# An antibody interface on a TusA family sulfurtransferase

A tryptophan on a helix, with methionines and an isoleucine nearby, was the landmark of this site. The target was a sulfurtransferase TusA family protein from a Pseudomonadota bacterium, possibly a single domain, and the binder was an antibody Fv.

Target sequence: MARTERAAQTLDMKGMNCPMPLIWARNMMEIMEPGESIEVLATDPGTIRDFKVYAKSAGHELVNWSETRGLITILLKKGAA

Starting binder: VH: EVQLVQSGAEVKKPGASVKVSCKASGYHFSYEDYHWVRQAPGQGLEWMGRIEPDDGHVNYAQKFQGRVTMTRDTSISTAYMELSRLRSDDTAVYYCARSQMKYWGQGTLVTVSS VL: QSVLTQPPSVSEAPRQRVTISCSGSSSNAGDYEFHWYQQLPGKAPKLLIYYSPMHLAGVSDRFSGSKSGTSASLAISGLQSEDEADYYCAADQLITQDDVFGGGTKLTVL

Predicted starting complex, target first:
Amino acid sequence: MARTERAAQTLDMKGMNCPMPLIWARNMMEIMEPGESIEVLATDPGTIRDFKVYAKSAGHELVNWSETRGLITILLKKGAA
Amino acid sequence: EVQLVQSGAEVKKPGASVKVSCKASGYHFSYEDYHWVRQAPGQGLEWMGRIEPDDGHVNYAQKFQGRVTMTRDTSISTAYMELSRLRSDDTAVYYCARSQMKYWGQGTLVTVSS
Amino acid sequence: QSVLTQPPSVSEAPRQRVTISCSGSSSNAGDYEFHWYQQLPGKAPKLLIYYSPMHLAGVSDRFSGSKSGTSASLAISGLQSEDEADYYCAADQLITQDDVFGGGTKLTVL
């Protein structure tokens, strides 16, 4: 609870098709510190499923997500490696 | 902390080969590529290639095709770069890097001289 | 043929702002993203900006990146003597997956 945490930075992947949002999210996870979060914006309908699979297999936390009028918003938190 | 520790400096004669190691420790994903980058004295950074540790797939910069071999041993989290048929203009500091080149080894000086 | 072109050197007075340019000679549709590295004398490069304009933790807000088309810029505000270093742009070529560096820019703080 007491850790210093920045506001999540945004990875804007609107208009990008699979697998581009996932590729860039993986790149971001490599450079982020454990416990940091990133917000991902996407429009490809397959993105939520891809991120659920990725987060589980890589040990990250898919904190929440929403989809409204074709805009997908995902909050992804980096786990321990 | 993520750390990349490279093997020590080498002195080689023209025509020889050199093999530099890079051991990874700390927080990192096992699948993260190892990149190799060199820098001749007073010169810029030159990307040599990368290796994917899970399957050993390599991508070499065209300049080094045929002379460079990148390998890894996942059981000890170590990558290797071997450069053959050395020339004096291969004298450089050789770096490994991981995590989209966020984390860099300390560098290995390879000197090629008669 | 150079892929990324940087000026060989730039200089500016302390506390001022400097911009370092990086120009690509060609681009693939939407596939290039630019990164910036600082290299202090005798040290390994340090990643400053990844997927411009994302800042890494521990990198000062005085450093900012931007891009326009096939070109990118690194801006450093509030120049300090410790900013004297070589600066390299790099670009991801996602289709070929080859990483390339610009030729580097030496920054001198007057």
């Amino acid at each position: 609870m007491a850790r210093t945490e920045r506001a999540a930075q945004t990875l804007d992947m609107k208009g990008m098709n699979c697998p581009m949002p996932l590729i860039w999210a993986r790149n971001m996870m490599e450079i982020m510190e454990p416990g940091e979060s990133i917000e991902v914006l996407a429009t490809d309908p397959g993105t939520i499923r891809d991120f659920k699979v990725y987060a589980k297999s890589a040990g990250h936390e898919l904190v929440n997500w929403s989809e409204t009028r074709g805009l997908i918003t995902i909050l992804l938190k980096k786990g321990a490696a | 902390e993520v750390q990349l520790v490279q093997s020590g400096a080498e002195v080689k004669k023209p025509g020889a080969s050199v093999k530099v190691s890079c051991k990874a420790s700390g927080y990192h994903f096992s699948y993260e590529d190892y990149h190799w980058v060199r820098q001749a004295p007073g010169q810029g950074l030159e990307w040599m290639g990368r290796i994917e540790p899970d399957d050993g797939h390599v991508n070499y910069a065209q300049k080094f095709q045929g002379r460079v071999t990148m390998t890894r041993d996942t059981s000890i989290s170590t990558a290797y770069m071997e450069l053959s048929r050395l020339r004096s203009d291969d004298t450089a500091v050789y770096y490994c890097a991981r995590s989209q080149m966020k984390y860099w080894g300390q560098g290995t000086l390879v000197t090629v001289s008669s | 043929q150079s892929v990324l072109t940087q000026p060989p050197s730039v200089s500016e007075a302390p506390r001022q702002r400097v911009t370092i340019s990086c120009s690509g000679s060609s681009s693939n549709a939407g596939d290039y993203e630019f990164h910036w590295y600082q290299q202090l004398p005798g040290k390994a490069p340090k990643l400053l900006i990844y997927y411009s304009p994302m800042h890494l933790a521990g990198v000062s807000d005085r450093f900012s990146g931007s891009k326009s088309g096939t070109s990118a810029s690194l801006a450093i505000s509030g120049l300090q003597s410790e900013d004297e270093a070589d600066y390299y742009c790099a670009a991801d070529q996602l289709i070929t997956q080859d990483d390339v560096f610009g030729g580097g820019t030496k920054l001198t703080v007057l």

All structures and binding effects were computed estimates that would need experimental confirmation. Heavy and light chain residues carry the prefixes H: and L: and are numbered sequentially along each chain, not by an antibody scheme; target residues have no prefix. Each design was made from, and compared with, the best so far, termed the working design.

## The heavy chain loops and the light chain tyrosines

The first design was H:F29Y + L:G30L + L:Y51D. H:Phe29 lay against Met29, Glu30, His60, Lys78 and Ala81, L:Tyr51 against Leu11, Trp24 and Met28, and L:Gly30 made no stable contact. When these mutations were put into the binder, predicted affinity fell sharply. The complex could not be modelled reliably; a charge on the greasy patch under L:Tyr51 was one plausible cause.

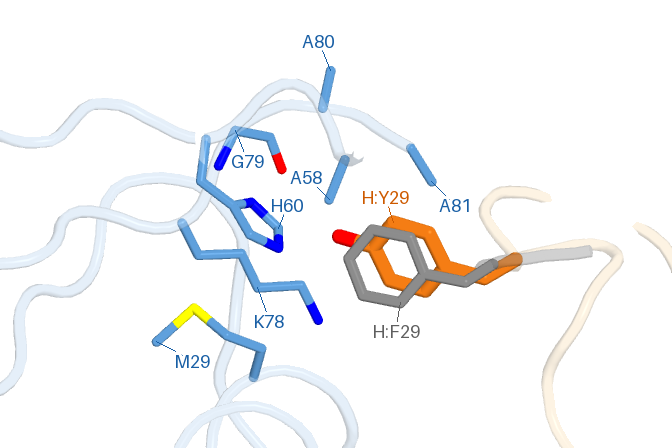
H:F29Y near Met29, His60 and Lys78, overlaid on the earlier pose, with the old side chain gray, the new one orange and target residues blue. In every panel, a dashed line is a polar contact in that particular model; the discussion ignores those that don't recur across predictions.

H:H28T + L:H55R replaced H:His28, which grazed Ala81, and L:His55, which made a backbone hydrogen bond with Gln9. Introducing the pair decreased predicted affinity. The binding mode became uncertain, and the old contacts did not explain why.

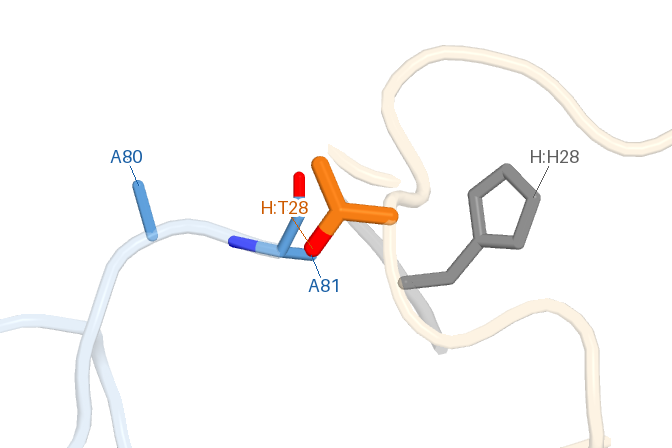
H:H28T beside Ala80 and Ala81, overlaid on the earlier pose.

H:Y31F + L:Y50W altered H:Tyr31, which rested on Arg26, and the framework residue L:Tyr50, which covered Trp24, Asn27, Met28 and Ile31 and hydrogen bonded to Asn27. The variant was predicted to be a much weaker binder than the working design. No dependable pose emerged, perhaps because an indole was too bulky against the helix.

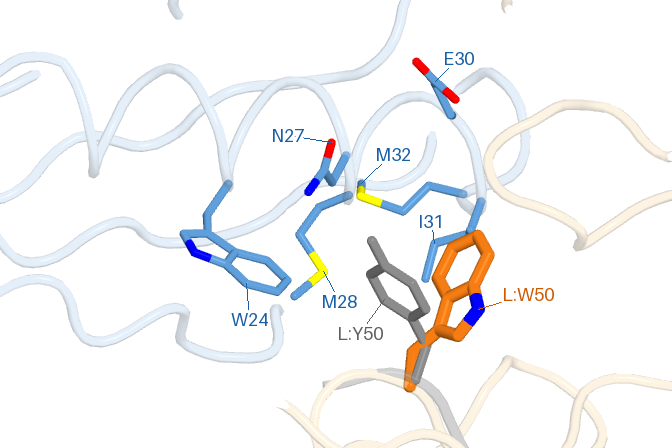
L:Y50W near Trp24, Asn27, Met28 and Ile31, overlaid on the earlier pose.

H:S99N alone enlarged a CDR-H3 serine that sat against Glu30. The variant's predicted affinity decreased greatly. Its placement was unresolved, suggesting that this position had little room to spare.

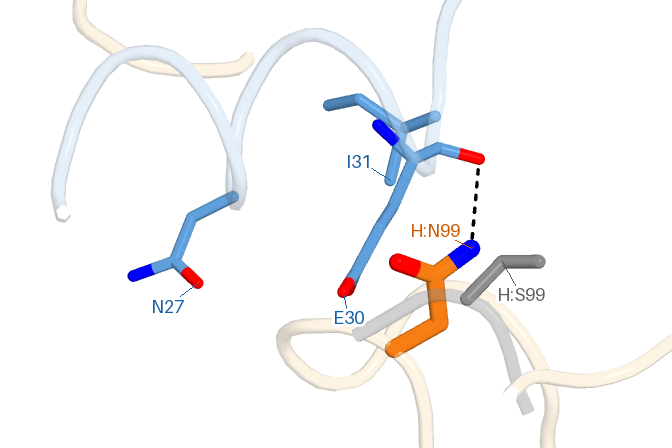
H:S99N with Asn27, Glu30 and Ile31.

H:S99R + L:L56R changed the same serine and L:Leu56, which lightly touched Ile31. With both arginines in the binder, predicted affinity dropped steeply. No trustworthy complex formed: although arginine might have paired with Glu30, it was, like asparagine, possibly too large.

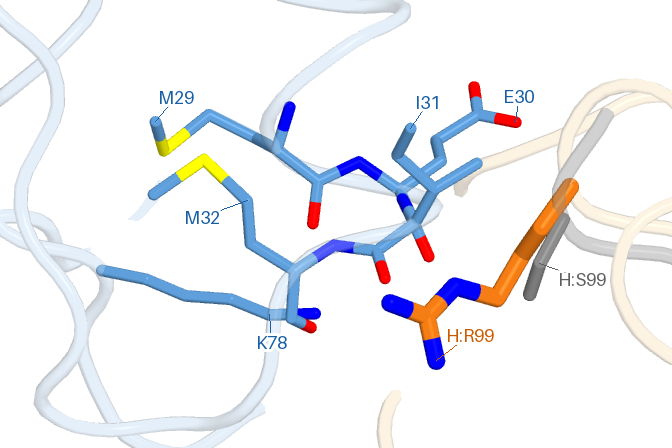
H:S99R near Glu30, Ile31 and Lys78, overlaid on the earlier pose.

H:F29M + H:Y103N + L:A57I exchanged the broadly contacting H:Phe29 and two peripheral residues, H:Tyr103 near Glu33 and L:Ala57 near Glu36. Introducing them greatly decreased computed affinity. The pose was ill defined, and no single mutation could be blamed.

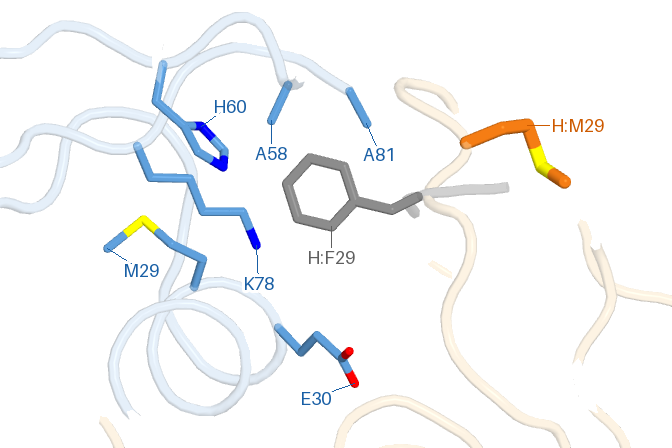
H:F29M near Met29, Glu30, His60 and Lys78, overlaid on the earlier pose.

H:E32D + L:Y50V shortened H:Glu32, which pressed against the like-charged Glu30, and removed the L:Tyr50 ring from the helix. This variant was predicted to bind far more weakly. It found no settled position; aspartate presumably kept the repulsion, while valine offered less surface.

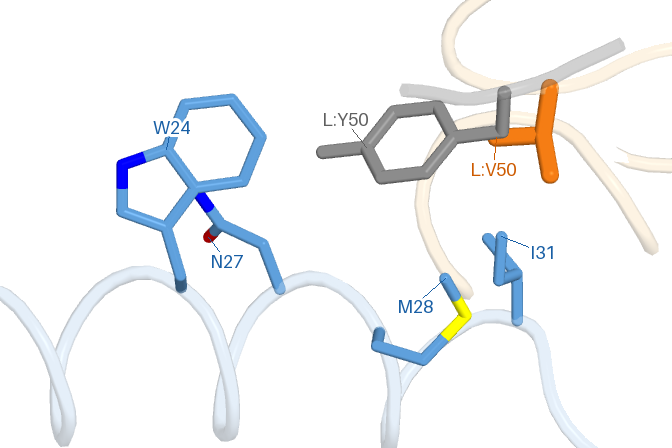
L:Y50V with Trp24, Asn27, Met28 and Ile31.

H:Y103S + L:Y50W + L:Y51E replaced the tyrosine near Glu33 and both tyrosines over Trp24 and Met28. Modelled affinity decreased sharply. The interface was again unresolved, and glutamate, like aspartate before it, probably suited the nonpolar surface under L:Tyr51 poorly.

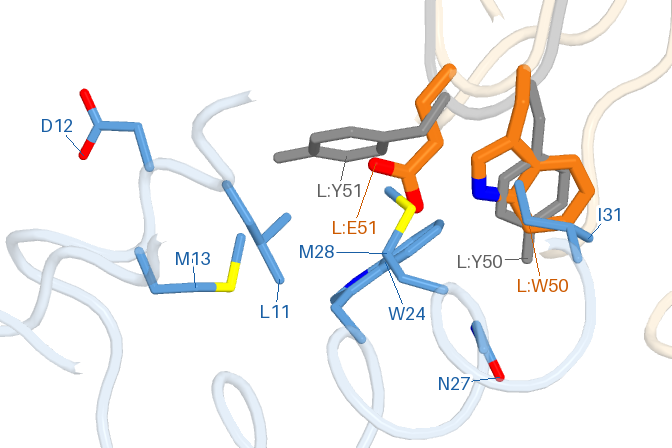
L:Y50W + L:Y51E near Leu11, Trp24 and Met28, overlaid on the earlier pose.

## CDR-H1 and the surface around Met28

H:Y31H + H:E32H + L:M54N changed the residues facing Arg26 and Glu30, together with L:Met54, which lay on Gln9 and Met28. When these entered the binder, predicted affinity fell. The pose was unreliable, possibly because a short polar amide covered Met28 poorly.

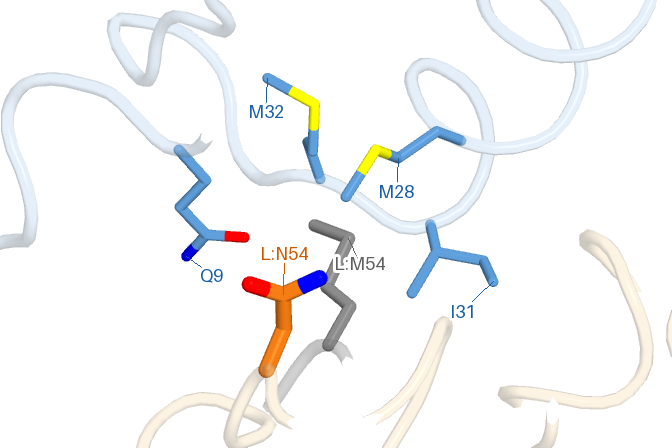
L:M54N with Gln9, Met28, Ile31 and Met32.

H:F29P + L:E33P + L:M54F revisited H:Phe29 and L:Met54 and replaced L:Glu33, which leaned on Trp24. Introducing them increased predicted affinity, and this became the working design. L:Phe54 kept Gln9 and Met28 and also reached Ile31, Met32 and Ile38. L:Pro33 stayed on Trp24, now joined by L:Asp92, whereas H:Pro29 had no lasting contact, so the heavy chain phenylalanine was evidently dispensable here. Fuller hydrophobic packing by L:Phe54 was a likely contributor, though it was not tested alone.

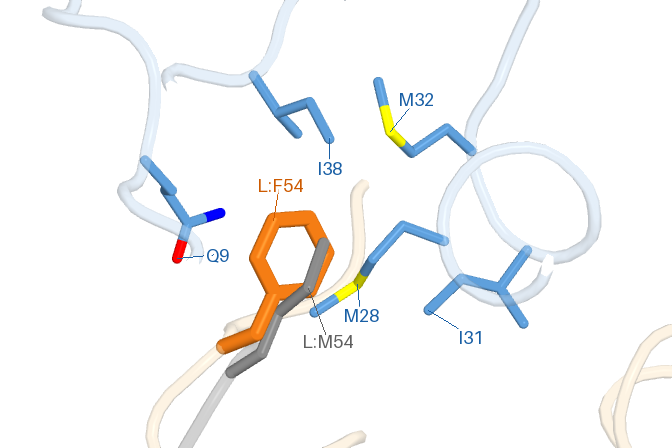
L:M54F with Gln9, Met28, Ile31, Met32 and Ile38.

H:Y31G + L:P53S replaced H:Tyr31, by then only brushing Glu30, and L:Pro53, which skimmed Gln9. The variant was predicted to be a much stronger binder and became the working design. H:Gly31 made no persistent contact, L:Ser53 still skimmed Gln9, and L:Tyr50 lost its hydrogen bond to Asn27. These contacts did not explain the gain; greater loop flexibility may have contributed.

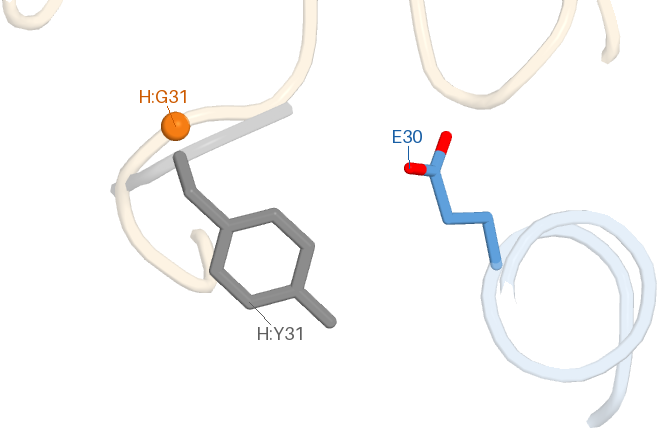
H:Y31G beside Glu30.

## The helix from Trp24 to Ile31

H:Y103K + L:Y50I + L:D92A altered the tyrosine near Glu33, the tyrosine spanning the helix and the aspartate on Trp24. Predicted affinity decreased greatly. No credible pose remained. Every design lacking L:Tyr50 had fared badly, which suggested that its ring fitted the helix well, although other mutations were always present.

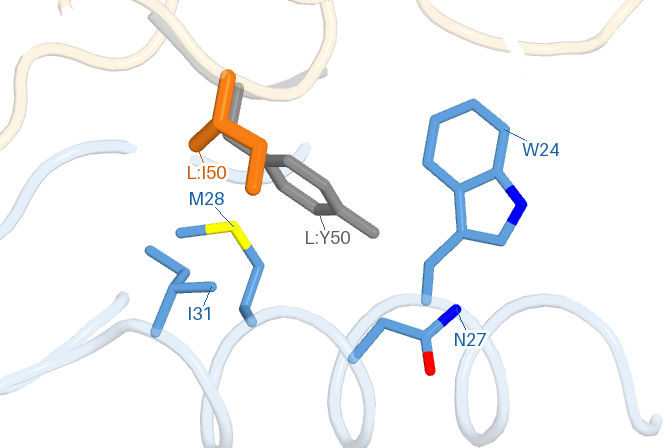
L:Y50I with Trp24, Asn27, Met28 and Ile31.

H:K102D + L:F54W enlarged the ring among Met28, Met32 and Ile38 and reversed the charge of H:Lys102. That lysine packed against Ile31, hydrogen bonded to its backbone and formed a salt bridge with Glu33. With these mutations in place, predicted affinity fell heavily. The binder could not be placed with confidence; aspartate would be expected to repel Glu33, and tryptophan may have overfilled its site.

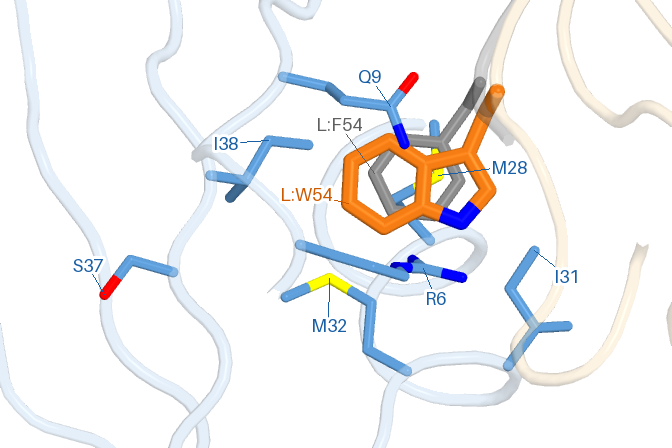
L:F54W with Gln9, Met28, Ile31, Met32 and Ile38.

H:S99N + H:Q100G + L:H55R combined two earlier mutations, at Glu30 and Gln9, with removal of the H:Gln100 side chain, which hydrogen bonded to Asn27 and Glu30 and lay on Ile31. Introducing them sharply decreased modelled affinity. The pose was indeterminate. Glycine could not supply those side-chain bonds, but H:S99N had already been damaging alone.

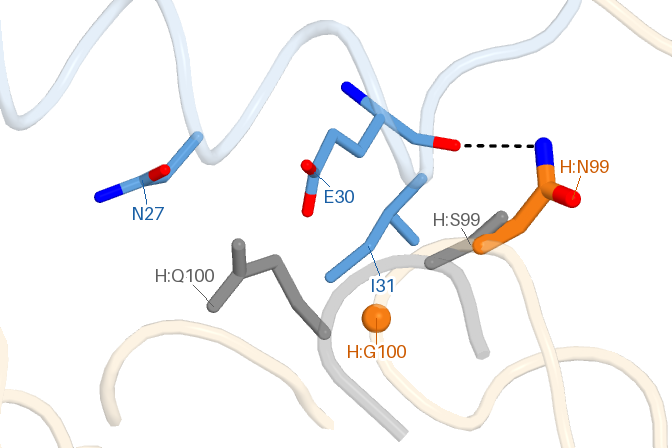
H:S99N + H:Q100G with Asn27, Glu30 and Ile31.

H:E32H, now by itself, replaced the glutamate pressed against Glu30. The variant was predicted to bind more strongly and became the working design. H:His32 still packed on Glu30, while L:Tyr50 lost contact with Trp24. Relief of charge repulsion was the likely reason, a benefit that companion mutations or the different background may have masked in the earlier triple mutant.

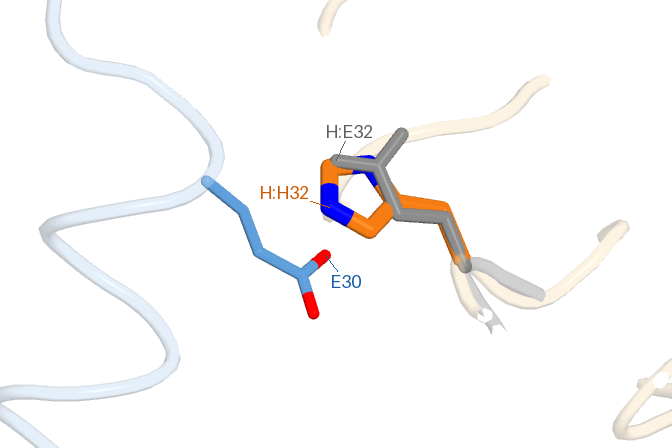
H:E32H beside Glu30.

## The light chain rim

L:D31G + L:L94D changed L:Asp31, which grazed Met16, and L:Leu94, which rested on Trp24. The variant's predicted affinity decreased. L:Gly31 still grazed Met16, but L:Asp94 no longer held Trp24, although L:His35 and L:Tyr50 gained contact with it. The indole probably preferred a nonpolar partner at this position.

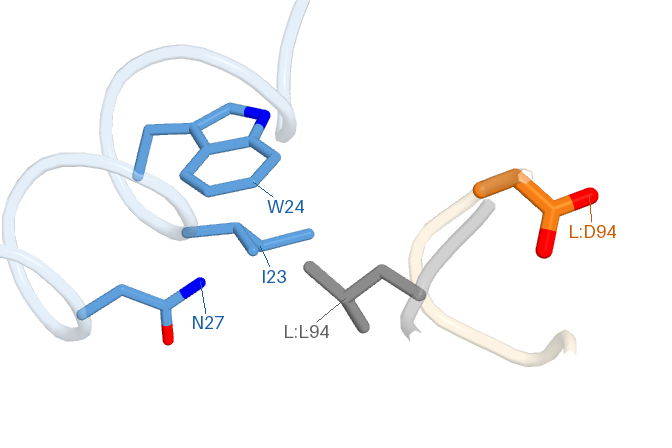
L:L94D with Ile23, Trp24 and Asn27.

L:Y32L + L:Q97N + L:D99W involved residues without stable target contacts. When they were put into the binder, predicted affinity fell steeply. Of the new residues, only L:Leu32 touched the target, glancing off Trp24. L:Tyr51 left Leu11 and Met13 for Met28 and a hydrogen bond to Asn27, L:Tyr50 lost Asn27, and L:Phe54 gained Leu11. The effect therefore appeared indirect, perhaps arising from altered support of the contacting loops.

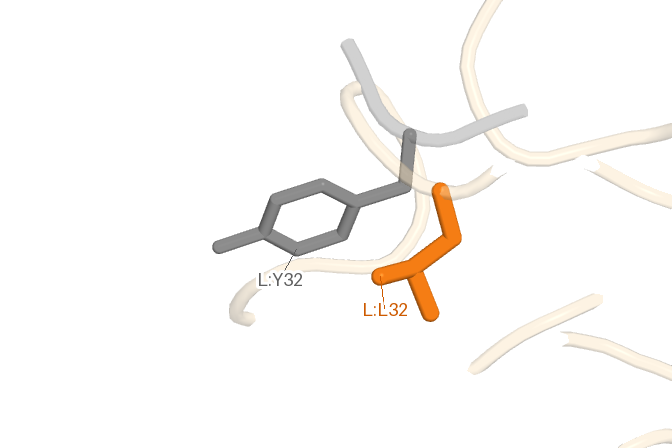
L:Y32L, with no target residue close enough to be drawn.

L:L56V shortened a leucine that by then packed on Ile31. Introducing it greatly decreased predicted affinity. Valine scarcely reached Ile31, L:Leu47 took up that contact, and the pose shifted. Again L:Tyr51 abandoned Leu11 and Met13 to bond with Asn27, which L:Tyr50 lost. Leucine's reach apparently helped hold the light chain in register.

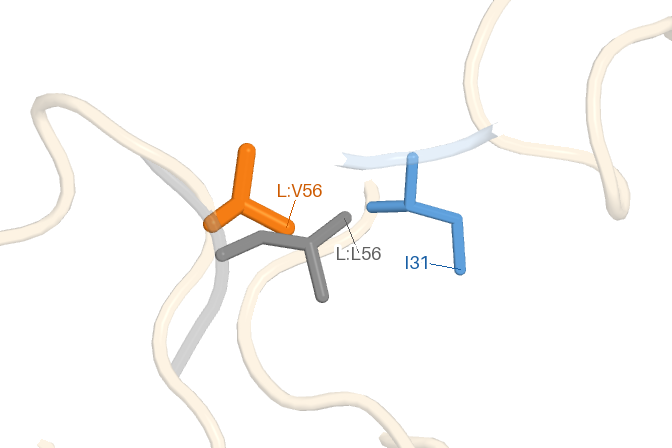
L:L56V beside Ile31.

## The complex as a whole

The best design overall carried H:F29P + H:Y31G + H:E32H + L:E33P + L:P53S + L:M54F. It was predicted to bind far more strongly than the starting antibody, with a confidently modelled interface in which L:His55 also hydrogen bonded to Arg6 and L:Asp61 formed a salt bridge with it.

Final binder: VH: EVQLVQSGAEVKKPGASVKVSCKASGYHPSGHDYHWVRQAPGQGLEWMGRIEPDDGHVNYAQKFQGRVTMTRDTSISTAYMELSRLRSDDTAVYYCARSQMKYWGQGTLVTVSS VL: QSVLTQPPSVSEAPRQRVTISCSGSSSNAGDYPFHWYQQLPGKAPKLLIYYSSFHLAGVSDRFSGSKSGTSASLAISGLQSEDEADYYCAADQLITQDDVFGGGTKLTVL

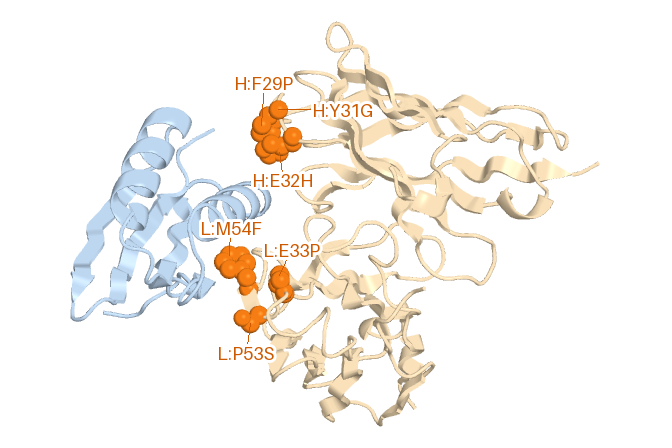
The whole final complex, with the target pale blue, the binder pale orange and side chains differing from the start as orange spheres.

The predictions favored aromatic and nonpolar cover for the helix and adjoining strands: L:Tyr50 on Asn27, Met28 and Ile31, L:Tyr51 on Leu11, Met13 and Trp24, L:Phe54 among Met28, Met32 and Ile38, L:Leu56 on Ile31, and L:Leu94 and L:Pro33 on Trp24. At the acidic end of the helix, they favored a small H:Ser99, a hydrogen-bonding H:Gln100, a positive H:Lys102 facing Glu33, and histidine over glutamate at H:32.

Single mutations argued most directly against enlarging H:Ser99 or shortening L:Leu56. Combined mutations argued more tentatively against acids at L:51, L:94 or H:102, against replacing L:Tyr50, against tryptophan at L:54, and against assuming that light chain loop residues without target contacts were free to change.